The target, a bacterial 30S ribosomal protein S5 alanine N-acetyltransferase: MDRVLLAPPQPEDYRQWADLRRESRAFLEPWEPVWPNDALSRAGFVRRISYQCQEWNADRSYHLMIWRTEDAALLGGIAMTNIRRGVAQAGMVGYWLGQQFTGQGYMAEALAAAIDFGFTDLGLNRIEAATMPHNEASRRLLMRAGFAEEGVASDYLKIAGEWQDHVLYGLPRRRWAPGGNTASIHTGDPDFI

The starting design, a minibinder of 63 residues: MDRLEALLARLKARSGSGSKRTRAFIPLLEMYLRYRENNKVNKFMAKQFDRYVDFIERRLDAD

Predicted structure:
């Protein structure tokens, strides 16, 4: 039985989203760019959802909320971004989970669903991810989902105010096993957006 | 009325404290209905929401 459902964000999601983000702020901030002053404002959320809708329609990025099917609780977010067509046919996956929902296998299930979306609906040839070297939970998650480590990008992203190295991961379509193992990895470690 | 619309009607008609939990499903189903009405549903969404509708119906039928 699938425990998670991925759905495009809607303006009505704001209250649950803001509460989850606020409750998880200290947990998430080390892994994210510095939060702007209006990070949790309703007006900012609505503008971001509108922009994400435009990006979806333009085939540039695809943002999804992660819902728990049992009780419709918002768990986090997952996105397929940096879509490149032509000879690349690739996208980048990023994700975050509310602190209280970590260590229960939810992100593994969400990632499997997003990979399916990227390969079957978007027709990508590969999916990429990047995570900081000390984010051991995200690295294990990616490897168990079939990603292979492909290198290190120095000063790749500005996270928590500092340029950070990231380990690069790739999953080409030919290595993807649809309906494969949705291994539950319950480590309690922080998940990365 | 199709299956999704019938399920929404069932969810909206409920009362009491137990129905508060099942009414939490309404916003996601309404989002899916809007996507259907605008021809924006892809195979990924259809698969997920077919299973979700099944789950919710079983939950209501067990009530």
């Amino acid at each position: 039985m699938d425990r998670v459902l991925l759905a495009p964000p809607q303006p009505e999601d704001y209250r649950q989203w803001a509460d989850l983000r606020r409750e998880s702020r200290a947990f998430l901030e080390p892994w994210e760019p510095v939060w702007p002053n209006d990070a949790l404002s309703r007006a900012g959320f609505v503008r971001r959802i509108s922009y994400q809708c435009q990006e979806w329609n333009a085939d540039r990025s695809y943002h999804l909320m992660i819902w728990r099917t049992e009780d419709a609780a918002l768990l986090g977010g997952i996105a397929m971004t940096n879509i490149r067509r032509g000879v690349a046919q690739a996208g980048m996956v990023g994700y975050w989970l509310g602190q209280q929902f970590t260590g229960q296998g939810y992100m593994a299930e969400a990632l499997a669903a997003a990979i399916d979306f990227g390969f079957t609906d978007l027709g990508l040839n590969r999916i990429e991810a990047a995570t900081m070297p000390h984010n051991e939970a995200s690295r294990r998650l990616l490897m168990r989902a079939g990603f292979a480590e492909e290198g290190v990008a120095s000063d790749y992203l500005k996270i928590a105010g500092e340029w950070q190295d990231h380990v690069l991961y790739g999953l080409p379509r030919r290595r993807w096993a649809p309906g494969g193992n949705t291994a539950s990895i319950h480590t309690g470690d922080p998940d990365f957006i | 009325m199709d299956r999704l619309e019938a399920l929404l009607a069932r969810l909206k008609a409920r009362s009491g404290s137990g129905s508060k939990r099942t009414r939490a499903f309404i916003p996601l189903l309404e989002m899916y209905l809007r996507y259907r009405e605008n021809n924006k549903v892809n195979k990924f969404m259809a698969k997920q929401f077919d299973r979700y509708v099944d789950f919710i119906e079983r939950r209501l039928d067990a009530d």

The site centered on the target's strand residues Leu5, Leu6, Leu64 and Trp67, with Phe117 on a helix alongside. Around this hydrophobic patch lay target loops carrying Met1, Pro8, Gln10 and Thr69 to Ala72. The binder met it with Phe25, Leu28 and Met31 from its second helix, and Phe44, Met45, Gln48, Phe49, Tyr52 and Phe55 from its third.

Structures and effects on binding alike were computed rather than measured, each verdict reflecting how a predicted interface was judged. Every mutant was made from the best binder so far, the incumbent, and compared with it.

The first mutant carried p.Ala24Ile, at a second-helix alanine that only grazed target Asp71 and Ala72. It ranked worse than the starting design and could not be placed reliably on the target. A bulky, β-branched side chain may have fitted poorly so near that loop.

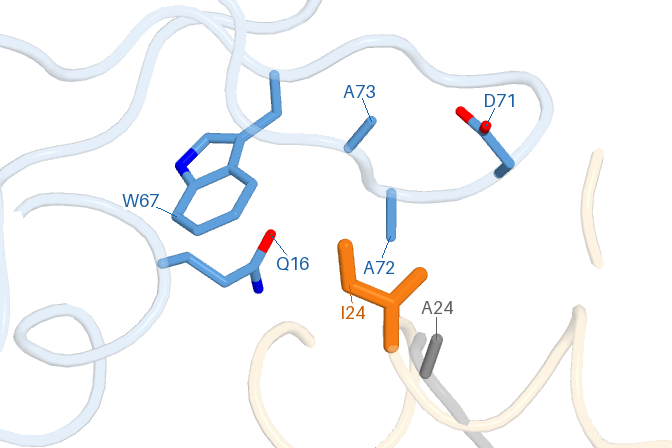
Binder p.Ala24Ile is overlaid on the earlier pose near target Asp71 and Ala72, with the old side chain gray, the new one orange and target residues blue. Here and below, any dashes link polar atoms that lie close in one sampled model; a bond that most other predictions lack is treated as absent in the text.

Next, p.Phe25Tyr, p.Phe44Thr and p.Phe55Leu were combined. Phe25 had rested against target Glu70, Phe44 against target Leu6, Leu64 and Phe117, and Phe55 against target Met1. The set was predicted to weaken binding, and no dependable complex emerged. Putting small, polar threonine into a hydrophobic cluster was a plausible cause, though not an isolated one.

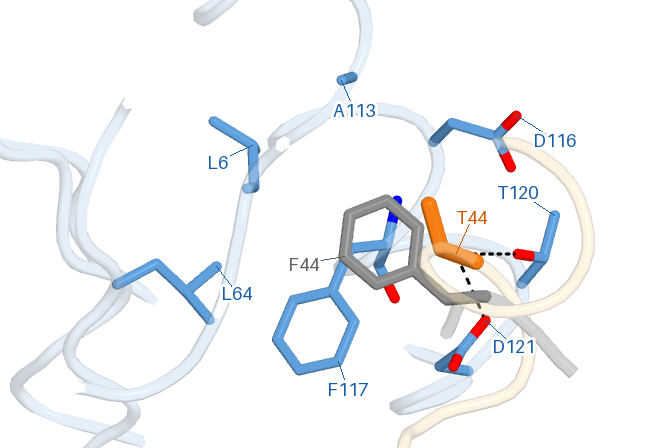
Binder p.Phe44Thr is shown among target Leu6, Leu64 and Phe117.

Another mutant joined p.Asn42Lys, p.Gln48Tyr and p.Arg51Met. Of the old residues, only Gln48 had a steady partner, lying against target Leu6 and hydrogen-bonding to its backbone. This mutant ranked worse, with its position uncertain. Tyrosine probably could not reproduce the amide's bond to the strand, although the other substitutions may have contributed.

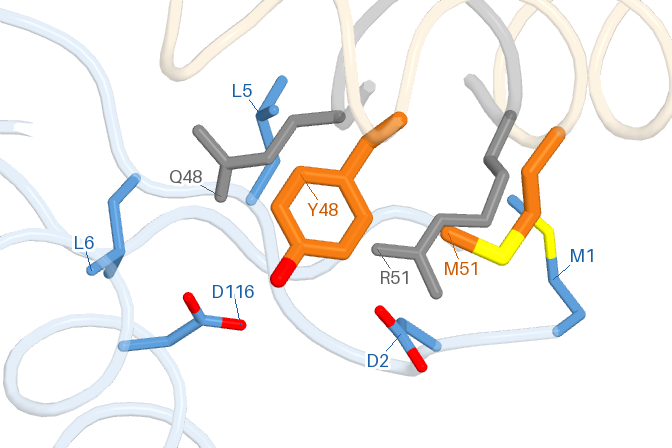
Binder p.Gln48Tyr and p.Arg51Met appear beside target Asp2, Leu5 and Leu6.

The substitution p.Gln48Lys changed that partner of target Leu6 alone. Predicted binding weakened, and the new contacts were unresolved. Glutamine's neutral amide can both donate and accept hydrogen bonds, whereas lysine only donates and carries a charge that likely sat badly beside leucines.

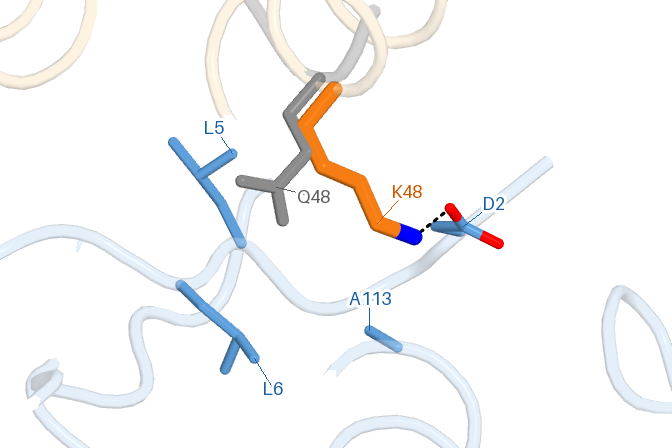
Binder p.Gln48Lys is drawn with target Leu5 and Leu6.

The combination p.Leu28Ser, p.Met45Ala and p.Phe49Leu altered both contact helices. Leu28 had touched target Trp67 and Ala72, Met45 target Pro8, and Phe49 target Leu5. It ranked below the incumbent and gave no trustworthy arrangement. All three side chains shrank, so the loss of nonpolar surface was a reasonable collective explanation.

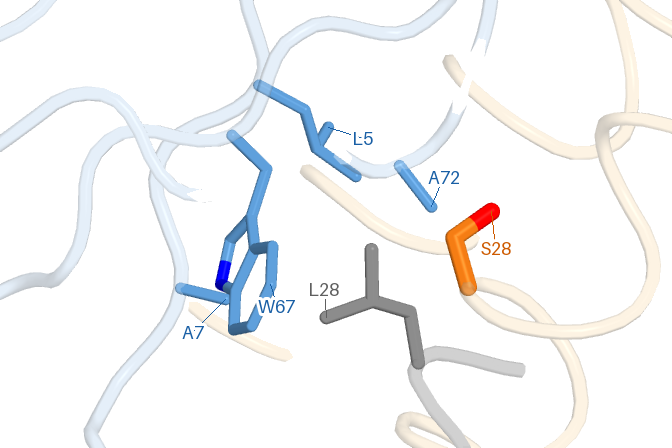
Binder p.Leu28Ser is shown near target Trp67 and Ala72.

In p.Tyr52Asn, the residue replaced was a third-helix tyrosine lying on target Leu5 and Thr69. The change was predicted to weaken binding. Where the binder then sat was unclear, but short, polar asparagine presumably could not cover the target leucine as the ring had.

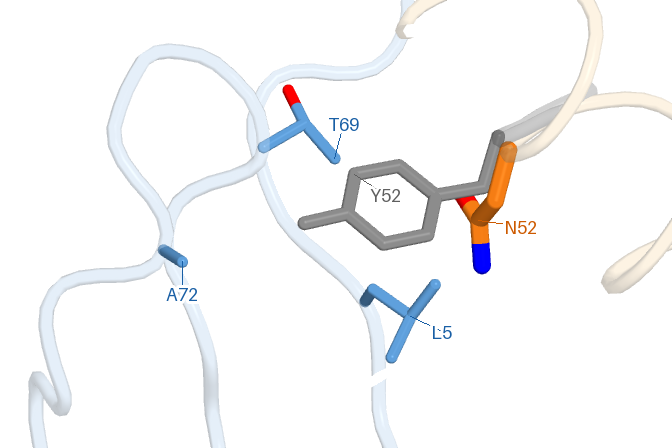
Binder p.Tyr52Asn is overlaid on the earlier pose beside target Leu5 and Thr69.

With p.Gln48Met, the glutamine bonded to the backbone of target Leu6 became a nonpolar residue of similar size. The mutant ranked worse and lacked a reliable placement. Because methionine kept the reach while losing the amide, the result suggested that hydrogen bonding mattered here beyond simply filling space.

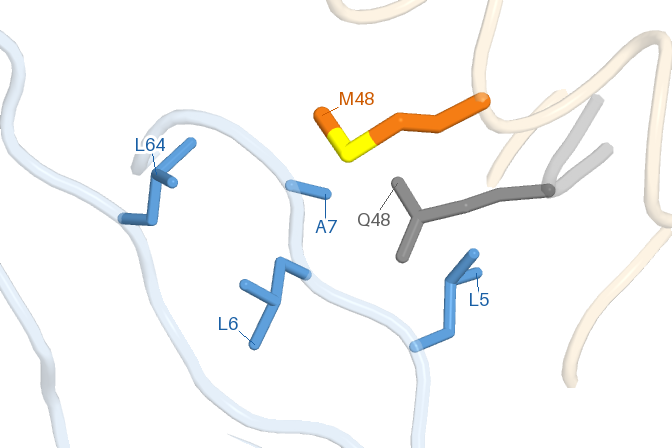
Binder p.Gln48Met appears with target Leu5, Leu6 and Ala7.

The single substitution p.Phe44Val replaced the ring nestled among target Leu6, Leu64 and Phe117. Weaker binding was predicted, with no settled geometry. Valine is hydrophobic too, but it was probably too short to span this cluster, and it suits helices less well.

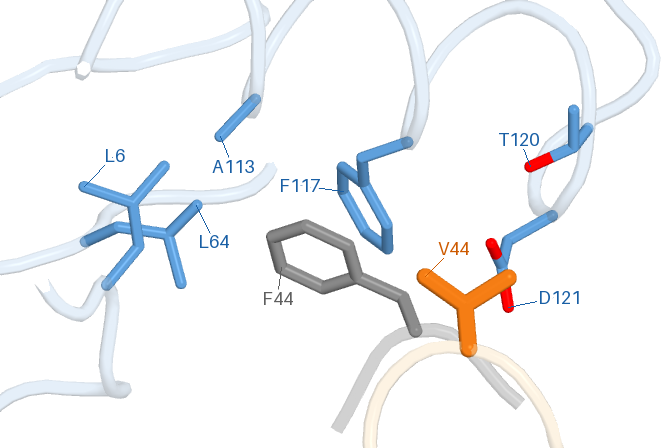
Binder p.Phe44Val is overlaid on the earlier pose among target Leu6, Leu64 and Phe117.

Then came p.Arg34Phe, p.Tyr35Phe and p.Tyr52Leu. Arg34 had brushed target Glu12, and Tyr35 target Pro8 and Gln10, while Tyr52 lay more fully on target Leu5 and Thr69. The trio ranked worse, and its contacts could not be assigned. Losing the ring at binder position 52 would fit the asparagine result, though removing a positive charge near a glutamate might also have cost something.

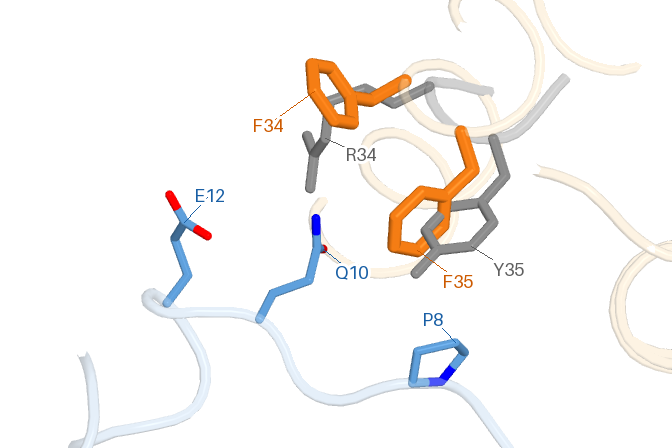
Binder p.Tyr35Phe and p.Arg34Phe are shown by target Pro8, Gln10 and Glu12.

The substitution p.Lys47Ile changed a third-helix lysine with no lasting target contact. It was predicted to weaken binding and left the complex poorly defined. The contacts did not explain this result.

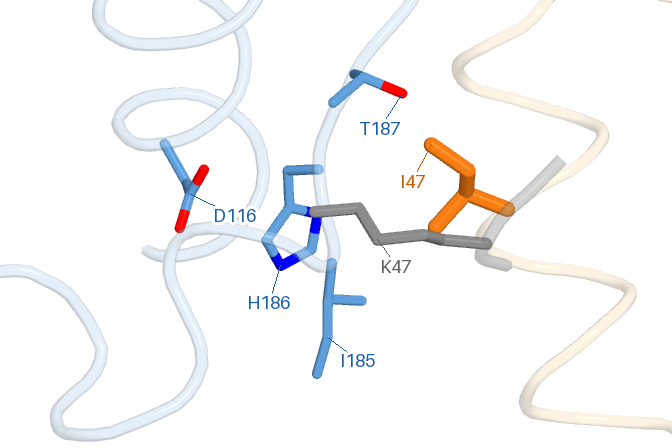
Binder p.Lys47Ile is drawn with target Asp116, Ile185 and His186.

A further mutant brought together p.Arg34Ser, p.Lys47Tyr and p.Phe55Leu. Arg34 had just reached target Glu12, Lys47 had no regular partner, and Phe55 had covered target Met1. The ranking was worse, with no convincing fit to the target. Both mutants containing p.Phe55Leu had now lost ground, hinting that the ring was useful, but neither tested it alone.

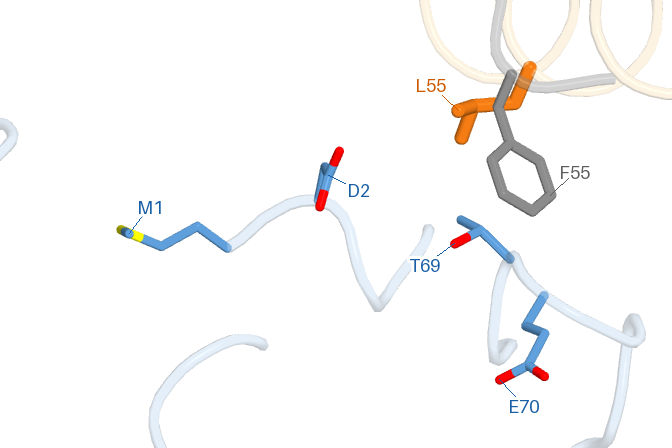
Binder p.Phe55Leu appears near target Met1 and Asp2.

The set p.Met31His, p.Phe44Met and p.Lys47Gln replaced the methionine against target Gln10, the ring against target Leu6, Leu64 and Phe117, and the unpartnered lysine. Binding was predicted to weaken, and the docking remained doubtful. Flexible methionine may have been a poor stand-in for a flat ring, although its share of the effect was unknown.

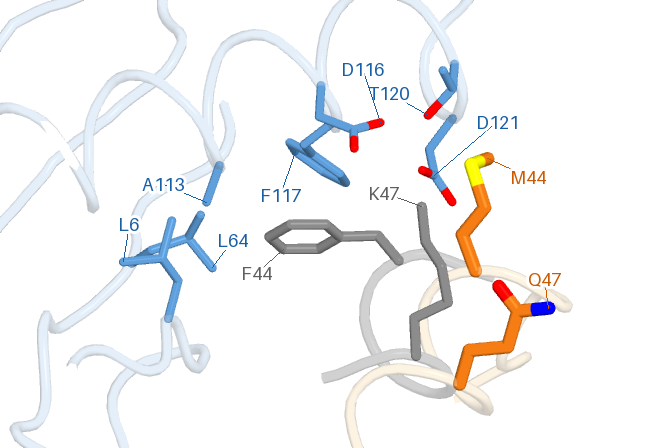
Binder p.Phe44Met and p.Lys47Gln are overlaid on the earlier pose near target Leu6, Asp116 and Phe117.

The starting design was still the incumbent when p.Pro27Gln replaced a second-helix proline that had no steady contact with the target. This mutant ranked far better and became the incumbent. Gln27 hydrogen-bonded to target Gln16 and lay against target Ala72. The binder also shifted, so that its Ala24 settled onto target Ala72, its Tyr35 bonded to the backbone of target Pro8, and its Tyr52 reached target Met1. Proline lacks the backbone NH used in helical hydrogen bonds, so removing it may have let the helix seat better. That effect could not be separated from glutamine's own contacts.

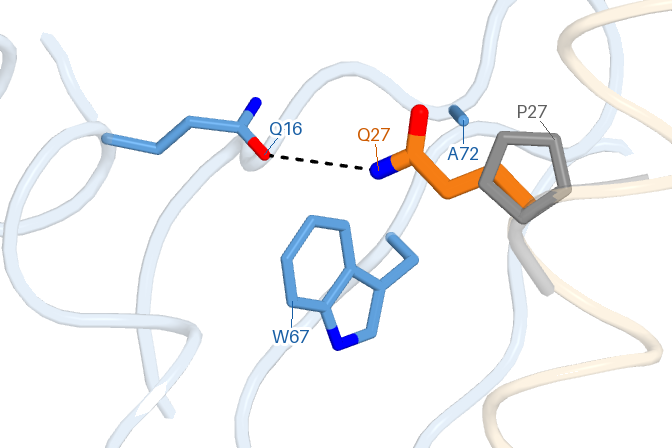
Binder p.Pro27Gln is shown with target Gln16, Trp67 and Ala72, the old binder overlaid on the new pose.

On that background came p.Ser17Gly, p.Tyr35Leu and p.Asn38Gln. Ser17, in a loop, and Asn38, in the second helix, had no consistent partners. Tyr35 had touched target Pro8 and Gln10, hydrogen-bonding to the former's backbone and to the latter. Together the substitutions were predicted to strengthen binding, and all three were carried forward.

Leu35 kept the packing without the hydrogen bonds, Gln38 now bonded to target Gln10, and Gly17 remained unengaged. Elsewhere, binder Phe44 traded target Leu64 for Ala113, and binder Phe49 gained target Ala7. The longer amide at position 38 may have taken over a polar role while leucine covered the target proline, but no single substitution could be credited.

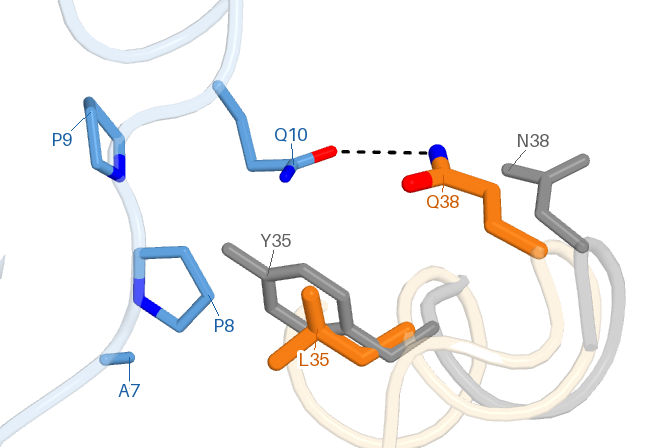
Binder p.Tyr35Leu and p.Asn38Gln appear beside target Pro8 and Gln10.

The new incumbent received p.Met31Val, p.Met45Glu and p.Gln48Met. By then Met31 lay on target Trp67 and Met45 on target Pro8 and Trp56, while Gln48 still bonded to the backbone of target Leu6. This mutant ranked far worse, and no credible complex was obtained. Methionine at position 48 had already been unfavorable alone in the starting design. A charge against nonpolar rings and a shorter side chain at position 31 plausibly added to the loss.

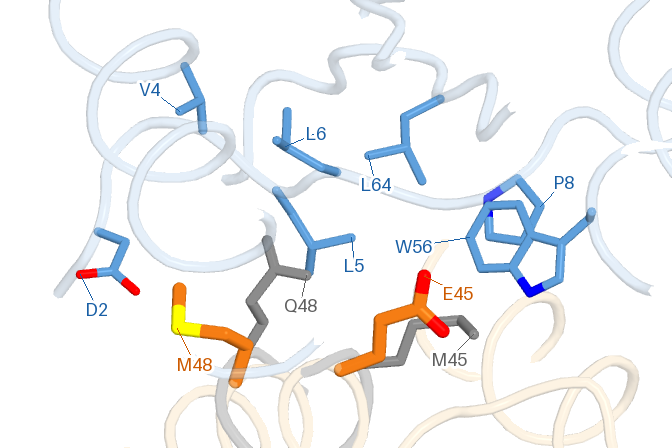
Binder p.Gln48Met and p.Met45Glu are overlaid on the earlier pose near target Leu6, Pro8 and Trp56.

The same incumbent was given p.Lys40Arg, p.Met45Leu and p.Arg51Lys. Lys40, in a loop, had skimmed target Gln10 and Cys53, Met45 had touched target Pro8 and Trp56, and Arg51 had formed a salt bridge with target Asp2. The mutant ranked better, and its substitutions were kept. Arg40 rested on target Pro8 and Cys53, Leu45 retained only target Pro8, and Lys51 preserved the salt bridge, while binder Leu28 lost a contact with target Thr69. Arginine's broad guanidinium group may have supplied enough packing to outweigh the lost contacts, though it was never tested alone.

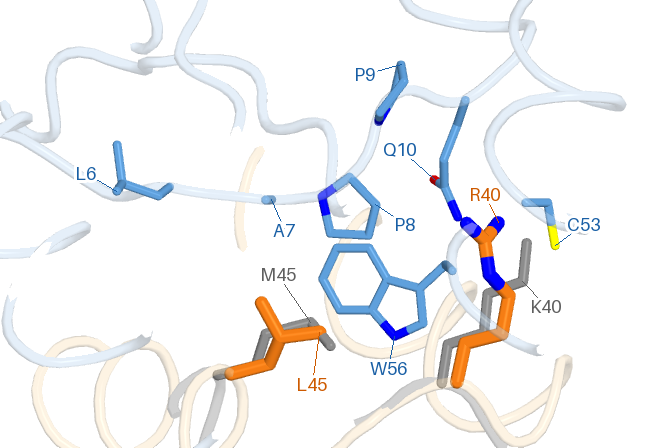
Binder p.Met45Leu and p.Lys40Arg are drawn with target Pro8, Cys53 and Trp56.

That mutant was the best design overall and ranked far better than the start. It carried p.Ser17Gly, p.Pro27Gln, p.Tyr35Leu, p.Asn38Gln, p.Lys40Arg, p.Met45Leu and p.Arg51Lys.

Its sequence: MDRLEALLARLKARSGGGSKRTRAFIQLLEMYLRLREQNRVNKFLAKQFDKYVDFIERRLDAD

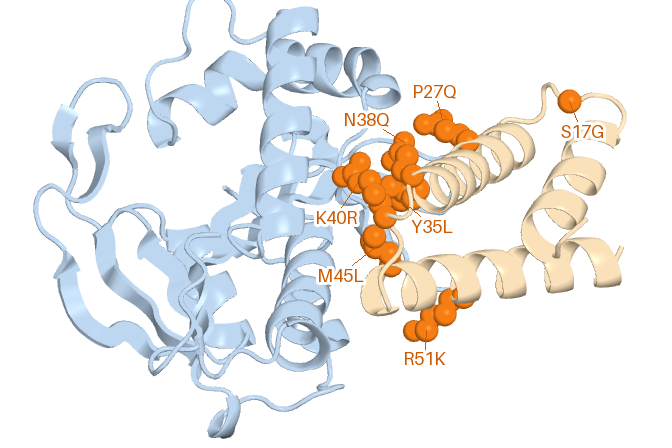
The whole final complex is shown with the target pale blue, the binder pale orange and side chains that differ from the start as orange spheres.

For this target, the predictions favored a hydrophobic third helix with one well-placed amide. Single substitutions supported binder Phe44 against target Leu6 and Phe117, binder Tyr52 against target Leu5 and Thr69, and binder Gln48 at the backbone of target Leu6. Evidence from combinations, and therefore less certain, favored rings at binder positions 49 and 55 and a sizeable nonpolar residue at 45.

On the second helix, the clearest predicted gain came from glutamine in place of proline at position 27, facing target Gln16. Binder Leu28 and Met31 covered target Trp67, while binder Leu35 and the loop's Arg40 met target Pro8. The best design also paired polar groups around the rim: binder Gln38 with target Gln10, and binder Arg21, Arg34 and Lys51 with target Glu70, Glu12 and Asp2, respectively.

The predictions argued against shrinking the binder's rings at 44 or 52, replacing its amide at 48, or putting isoleucine at 24 or 47. More tentatively, they disfavored small or charged residues at the hydrophobic contacts, such as serine at 28 and alanine or glutamate at 45.